Nanobody mutations against a helix-turn-helix protein

The nanobody covered a patch of helices and loops on a helix-turn-helix domain-containing protein from Schaedlerella, where leucines, tyrosines and methionines lay beside lysines. All structures and binding effects described here were computed, not measured.

Target: MQALIRKAEMDYCRSVRTLSRTNSRNTLVKRCKNMVYQQLHSRITSKDLAEQLEVSQSYLSRLFVREEGMKLTNYIAHVKIEAAKKKLLYTRDSYEEIAYALGFSTQSHFGQVFKKYAGMTPGQYQKLYRN

Starting nanobody: QVQLQESGGGLVQAGGSLRLSCAASGSSHPMNVMGWYRQAPGKLRELVAAINIDGRTAYADSVKGRFTISRDNAKNTVYLQMNSLKAEDTAVYYCNAQRFVGGTLQSYWGQGTQVTVSS

A model of the two together, with the target as the first chain:
Amino acid sequence: MQALIRKAEMDYCRSVRTLSRTNSRNTLVKRCKNMVYQQLHSRITSKDLAEQLEVSQSYLSRLFVREEGMKLTNYIAHVKIEAAKKKLLYTRDSYEEIAYALGFSTQSHFGQVFKKYAGMTPGQYQKLYRN
Amino acid sequence: QVQLQESGGGLVQAGGSLRLSCAASGSSHPMNVMGWYRQAPGKLRELVAAINIDGRTAYADSVKGRFTISRDNAKNTVYLQMNSLKAEDTAVYYCNAQRFVGGTLQSYWGQGTQVTVSS
Repeated sequence: MQALIRKAEMDYCRSVRTLSRTNSRNTLVKRCKNMVYQQLHSRITSKDLAEQLEVSQSYLSRLFVREEGMKLTNYIAHVKIEAAKKKLLYTRDSYEEIAYALGFSTQSHFGQVFKKYAGMTPGQYQKLYRN
Repeated sequence: QVQLQESGGGLVQAGGSLRLSCAASGSSHPMNVMGWYRQAPGKLRELVAAINIDGRTAYADSVKGRFTISRDNAKNTVYLQMNSLKAEDTAVYYCNAQRFVGGTLQSYWGQGTQVTVSS
């Protein structure tokens, strides 16, 4: 969990956003991102995060786009799918095991989200990246 | 230090073609996976195509049949042939290369090249 979270965060910063220093350290958005990583194993929605942060979902969503340049829902999915990629490469877990470890209720839903955000199926990803 | 240099972007009319190239320097070994991602304004960076060292490929559904990825392992270079271009293909195209270093997959990104398709 910890190594997967750290690596996913590093990959995200390199590919999407690397320089939001002050706001990320001390803001509501920084807390939101930390909560996503801490709760990666569960079913996370923007509604749930807003409730835990004691703000409206509307406000959190607008603030997240303003500060990060992307929708919070897309951020959550990308973090989960980056974690899934690591599990596909570095573990022998089945797709069902990976889906449940990352808080998806079904393997089918996991596969759909994986394809949407990775651009290929989990099986295609393994064939492409496996030695 | 691995560095990626993209070339081949530009302005093209709808229905036209472009060929992108990306050379990886700073490594004596071929990259395990090379590919192209694109990002349009206000959208997330998305996969376009990827190819591994053995020639296995993956394509985004939106480009299948129109785009072809290939690579030259000796030159550590990846190519994207883009045919039948549409306005929706307008984006910055980024080269990505990945290599196993000490059992861990390392990822490198180019600076991007603009592709603009006019209607």

Numbering runs sequentially along each chain rather than by an antibody scheme. Initially, binder Val33, Asn52 and Gln98 gathered around target Leu128 and Tyr129, while binder Leu105 reached target Leu89, Tyr90 and Tyr129. Binder Leu44, Leu47 and Ala58 added packing, and binder Asp61 formed a salt bridge with target Lys115. Each mutant was compared with its parent sequence, the best design up to then.

1. F100Y+G103V+L105I, all in CDR3, reduced predicted binding. Binder Tyr100 gained packing and a hydrogen bond to the backbone of target Tyr129, but Ile105 lost leucine's packing and its backbone hydrogen bond to target Tyr90. Binder Val103 made no lasting contact, and the nanobody shifted. The losses at 105 may have outweighed the gain.

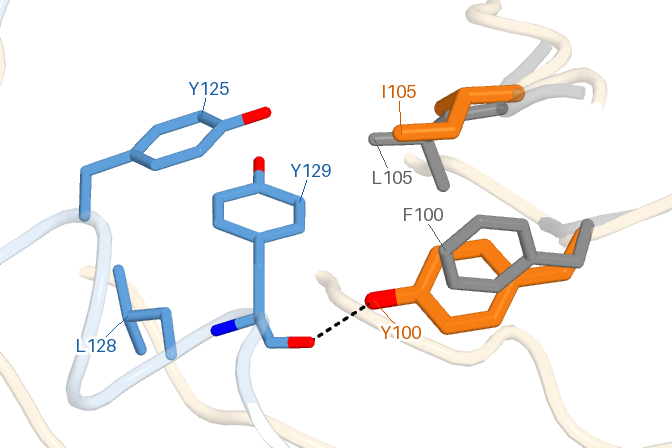
L105I and F100Y near target Tyr125, Leu128 and Tyr129, with the parent overlaid on the new pose (old side chains gray, new orange, target blue). These views use one predicted model apiece and draw its polar contacts as dashes; the text counts only contacts that most of the models share.

2. With N52Y+L105Q, computed binding went down sharply, and the nanobody could not be placed reliably. In the parent, CDR2 Asn52 had hydrogen-bonded to the backbone of target Leu128, and CDR3 Leu105 had supplied nonpolar packing. A bulky ring at the first site, a polar amide at the second, or both could be responsible.

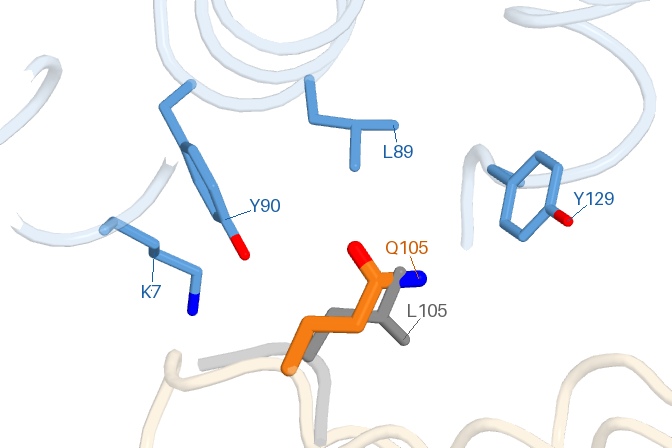
L105Q overlaid on the parent pose, near target Leu89, Tyr90 and Tyr129.

3. The CDR3 mutant F100S+L105P was predicted to bind more weakly. Binder Ser100 only grazed target Asn131, and the pose moved. Binder Pro105 rested against target Tyr90 but lost the hydrogen bond to it, along with packing on target Leu89 and Tyr129. Proline lacks a backbone NH and restricts loop shape, which may explain this.

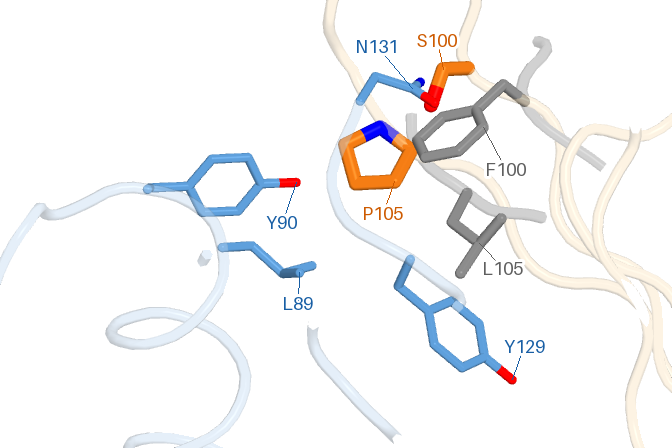
L105P and F100S with target Leu89, Tyr90, Tyr129 and Asn131.

4. N32Q+N52D was computed to be strongly unfavorable, leaving no dependable pose. Binder Asn32, in CDR1, had made no persistent contact, so suspicion fell on position 52, although the mutations were not separated. Aspartate lacks the amide hydrogens that asparagine can offer the backbone of target Leu128.

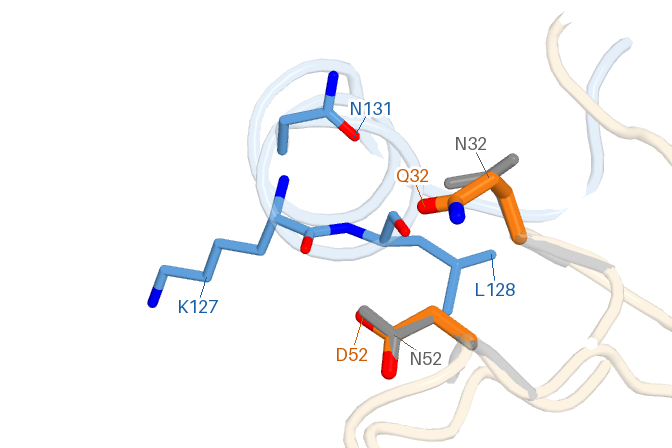
N52D and N32Q overlaid on the parent pose, near target Lys127, Leu128 and Asn131.

5. F100S+T104V, in CDR3, improved predicted binding and became the parent sequence. Binder Ser100 made no regular contact, and Val104 brushed target Tyr90 as threonine had. Binder Gln98 even lost its hydrogen bond to target Tyr129, so the contacts did not explain the gain. The tolerance of F100S here pointed to proline as the likelier problem in mutant 3.

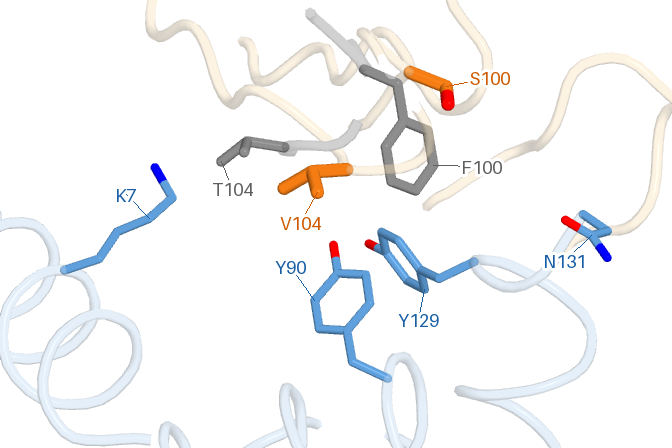
F100S and T104V with target Tyr90, Tyr129 and Asn131.

6. With S28D+S100W, computed binding went up, and both mutations were kept. Where serine had been idle, CDR3 Trp100 packed against target Leu89, Tyr90, Arg130 and Asn131 and hydrogen-bonded to the backbone of Tyr129. The broad indole probably helped by bridging these two stretches of the target, since CDR1 position 28 remained out of steady contact.

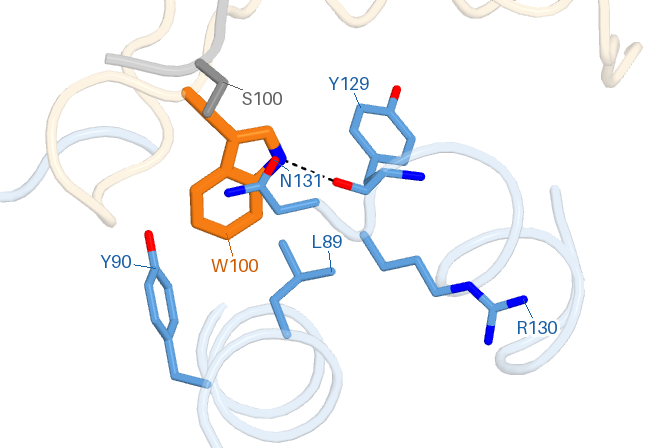
S100W with target Leu89, Tyr90, Tyr129, Arg130 and Asn131.

7. R56Q+Q98L+S107W was computed to be unfavorable. CDR2 Gln56 still lay against target Lys127, and CDR3 Leu98 against target Tyr129. Binder Trp107 newly reached that tyrosine while Leu105 lost it, suggesting competition for one ring. Binder Asn52 also lost a hydrogen bond that it made to the backbone of target Lys127 in this parent.

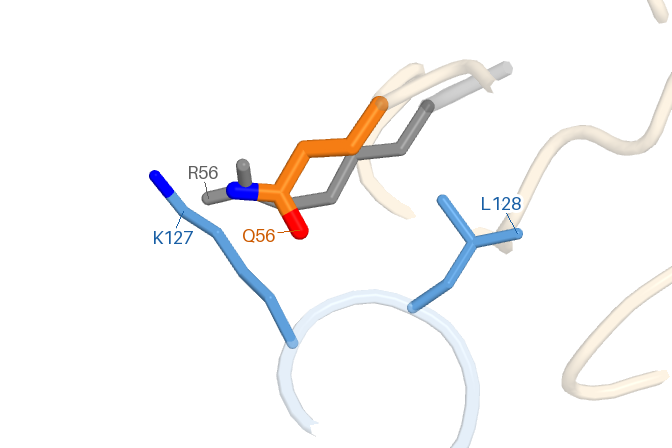
R56Q with target Lys127 and Leu128.

8. The T57S+L105I mutant was predicted to bind much more weakly. The backbone of CDR2 Ser57 gained a hydrogen bond to target Lys127, but CDR3 Ile105 let go of target Tyr90 and Tyr129. The nanobody shifted much as in mutant 1, losing framework contacts with target Met70 and Gly119. Both mutants carried L105I, suggesting that isoleucine, branched closer to the backbone, fitted poorly.

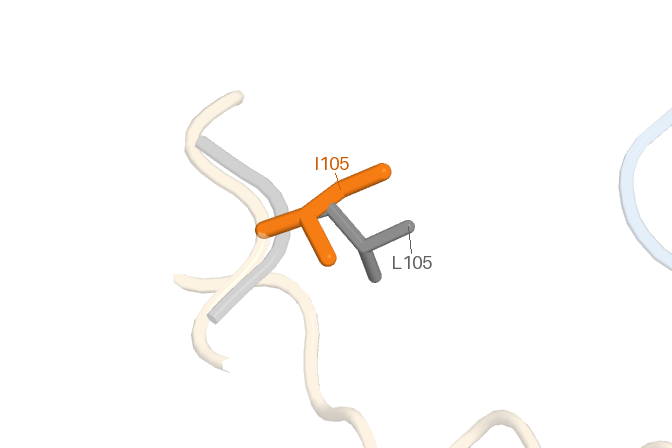
L105I, with the parent overlaid on the new pose.

9. V33E+Y59F greatly reduced predicted binding, and no trustworthy pose emerged. CDR1 Val33 had nestled against target Leu128 and Tyr129, where burying a glutamate would probably be costly. CDR2 Tyr59 had only skimmed target Gly119, though losing its hydroxyl may have contributed.

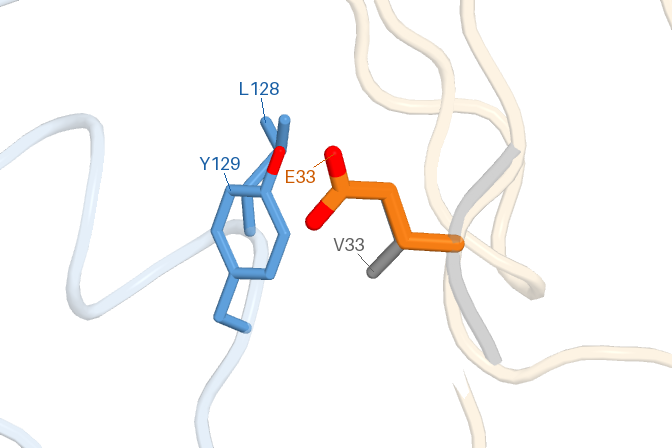
V33E overlaid on the parent pose, near target Leu128 and Tyr129.

10. With I51L+G103D, computed binding went down steeply. CDR2 position 51 still grazed target Leu128, but CDR3 Asp103 lost glycine's light touch on target Tyr90. The pose moved, rearranging the contacts of framework Leu44 and Leu47. Both replacements of binder Gly103 accompanied a shift, so the loop may need glycine's conformational freedom.

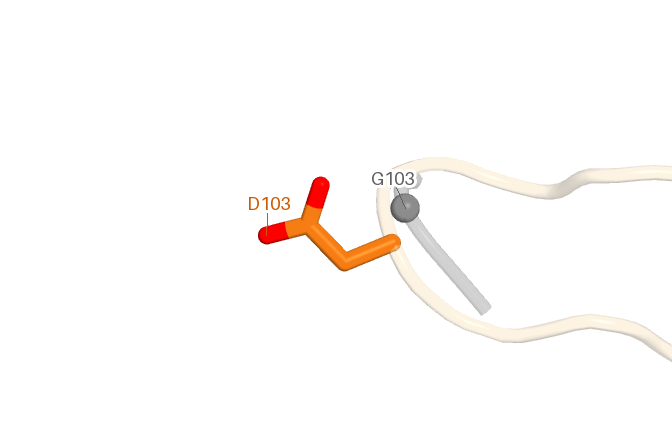
G103D, with the parent overlaid on the new pose.

11. Q98K+S107L, in CDR3, was computed to be highly unfavorable, and the nanobody's placement became uncertain. Binder Gln98 had leaned on target Tyr129, whereas Ser107 had no regular partner. A long, charged lysine may have been hard to accommodate beside that ring, though the leucine could share the blame.

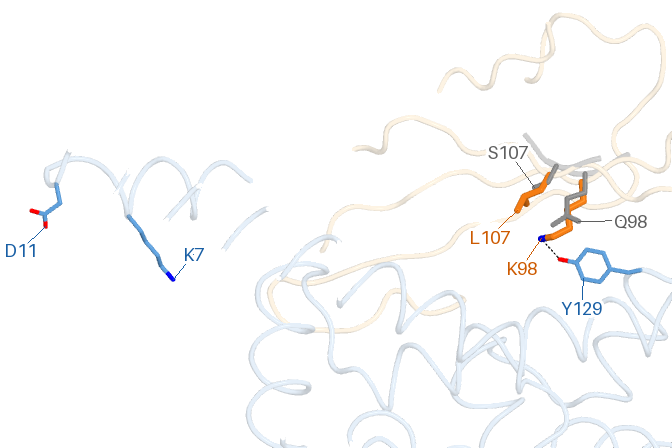
Q98K and S107L with target Lys7, Asp11 and Tyr129.

12. The D54G+Q98S+Q106Y mutant was predicted to bind more tightly and became the parent sequence. CDR3 Ser98 kept only slight contact with target Tyr129, and neither CDR2 Gly54 nor CDR3 Tyr106 engaged the target steadily. Binder Arg56 gained packing on target Leu128, while Asn52 lost its bond to target Lys127, which thus seemed dispensable. A small residue at 98 may have eased crowding, but the contacts offered no clear explanation.

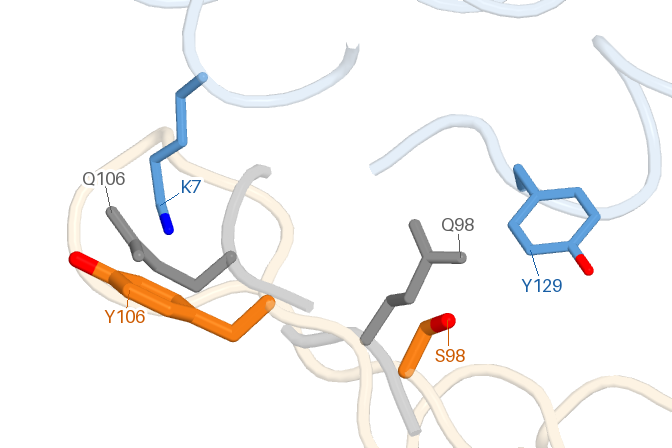
Q98S and Q106Y with target Lys7 and Tyr129.

13. A50V+R56K+T57M, in CDR2, left predicted binding essentially unchanged and was not kept. Binder Val50 lightly touched target Met120, Leu128 and Tyr129, while Lys56 held target Lys127 and Leu128 more loosely than arginine had. Binder Leu47 gained packing on target Met120 as binder Val33 lost it on Leu128, so small effects may have cancelled.

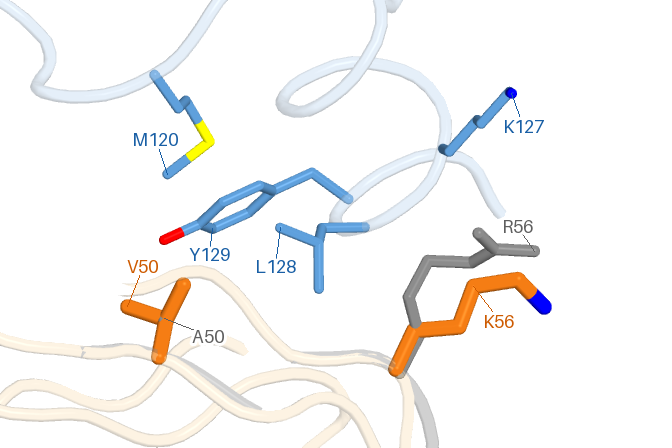
R56K and A50V with target Met120, Lys127, Leu128 and Tyr129.

14. T57N+Y59F, also in CDR2, reduced predicted binding. The two positions kept their glancing contacts with target Leu128 and Gly119, respectively, and binder Leu47 gained packing on target Met120. These contacts did not account for the decline.

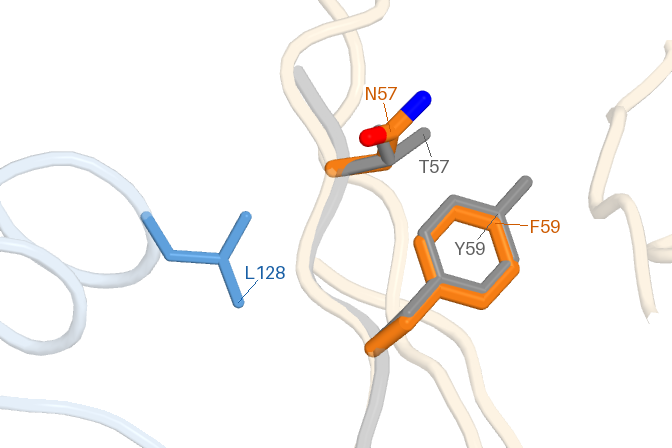
T57N and Y59F with target Leu128.

15. The N52E+R56M+V104A mutant was predicted to bind far more weakly and had no reliable pose. It replaced binder Asn52 and Arg56, both CDR2 contacts of target Leu128, and trimmed CDR3 Val104 near target Tyr90. Every replacement of binder Asn52 had now ended this way, suggesting that its short, neutral amide mattered, although it was never mutated alone.

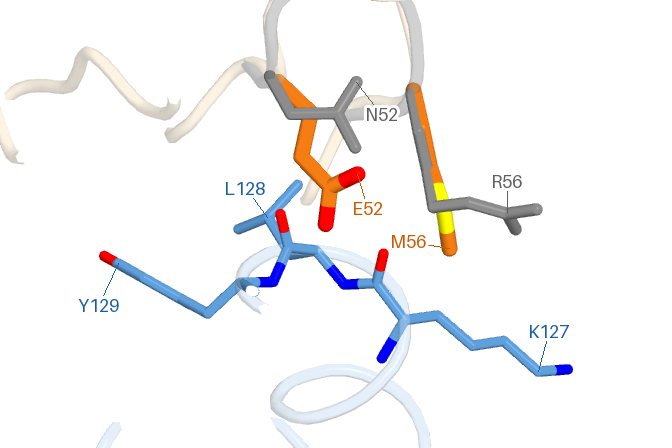
N52E and R56M overlaid on the parent pose, near target Lys127, Leu128 and Tyr129.

The best design overall was mutant 12, carrying S28D+D54G+Q98S+F100W+T104V+Q106Y relative to the start. It had a confidently modelled interface and was predicted to bind far more tightly than the starting nanobody.

Final nanobody: QVQLQESGGGLVQAGGSLRLSCAASGSDHPMNVMGWYRQAPGKLRELVAAINIGGRTAYADSVKGRFTISRDNAKNTVYLQMNSLKAEDTAVYYCNASRWVGGVLYSYWGQGTQVTVSS

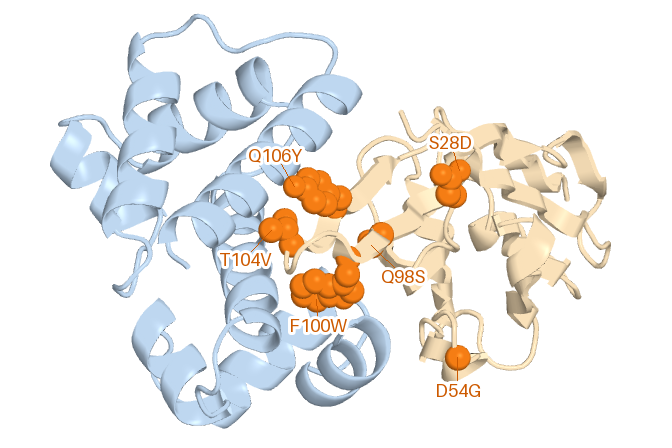
The final complex, with the target pale blue, the binder pale orange and side chains that differ from the start as orange spheres.

For this target, the predictions favored a compact nonpolar Val33 against target Leu128 and Tyr129, and the Asn52 amide bonded to the backbone of target Leu128. In CDR3, they favored a large aromatic Trp100 spanning target Leu89, Tyr90 and Asn131, with Leu105 keeping its backbone bond to target Tyr90. Binder Leu44, Leu47 and Ala58 supplied nonpolar cover for target Met70, Tyr117, Gly119 and Met120, and acidic binder Asp61 paired with target Lys115. Binder Arg56 added packing despite sharing the charge of nearby target Lys127.

The predictions argued against replacing binder Asn52, Gly103 or Leu105, placing charge at 33 or 98, or removing the Tyr59 hydroxyl. Because mutations always came in groups, each of these preferences remained an inference.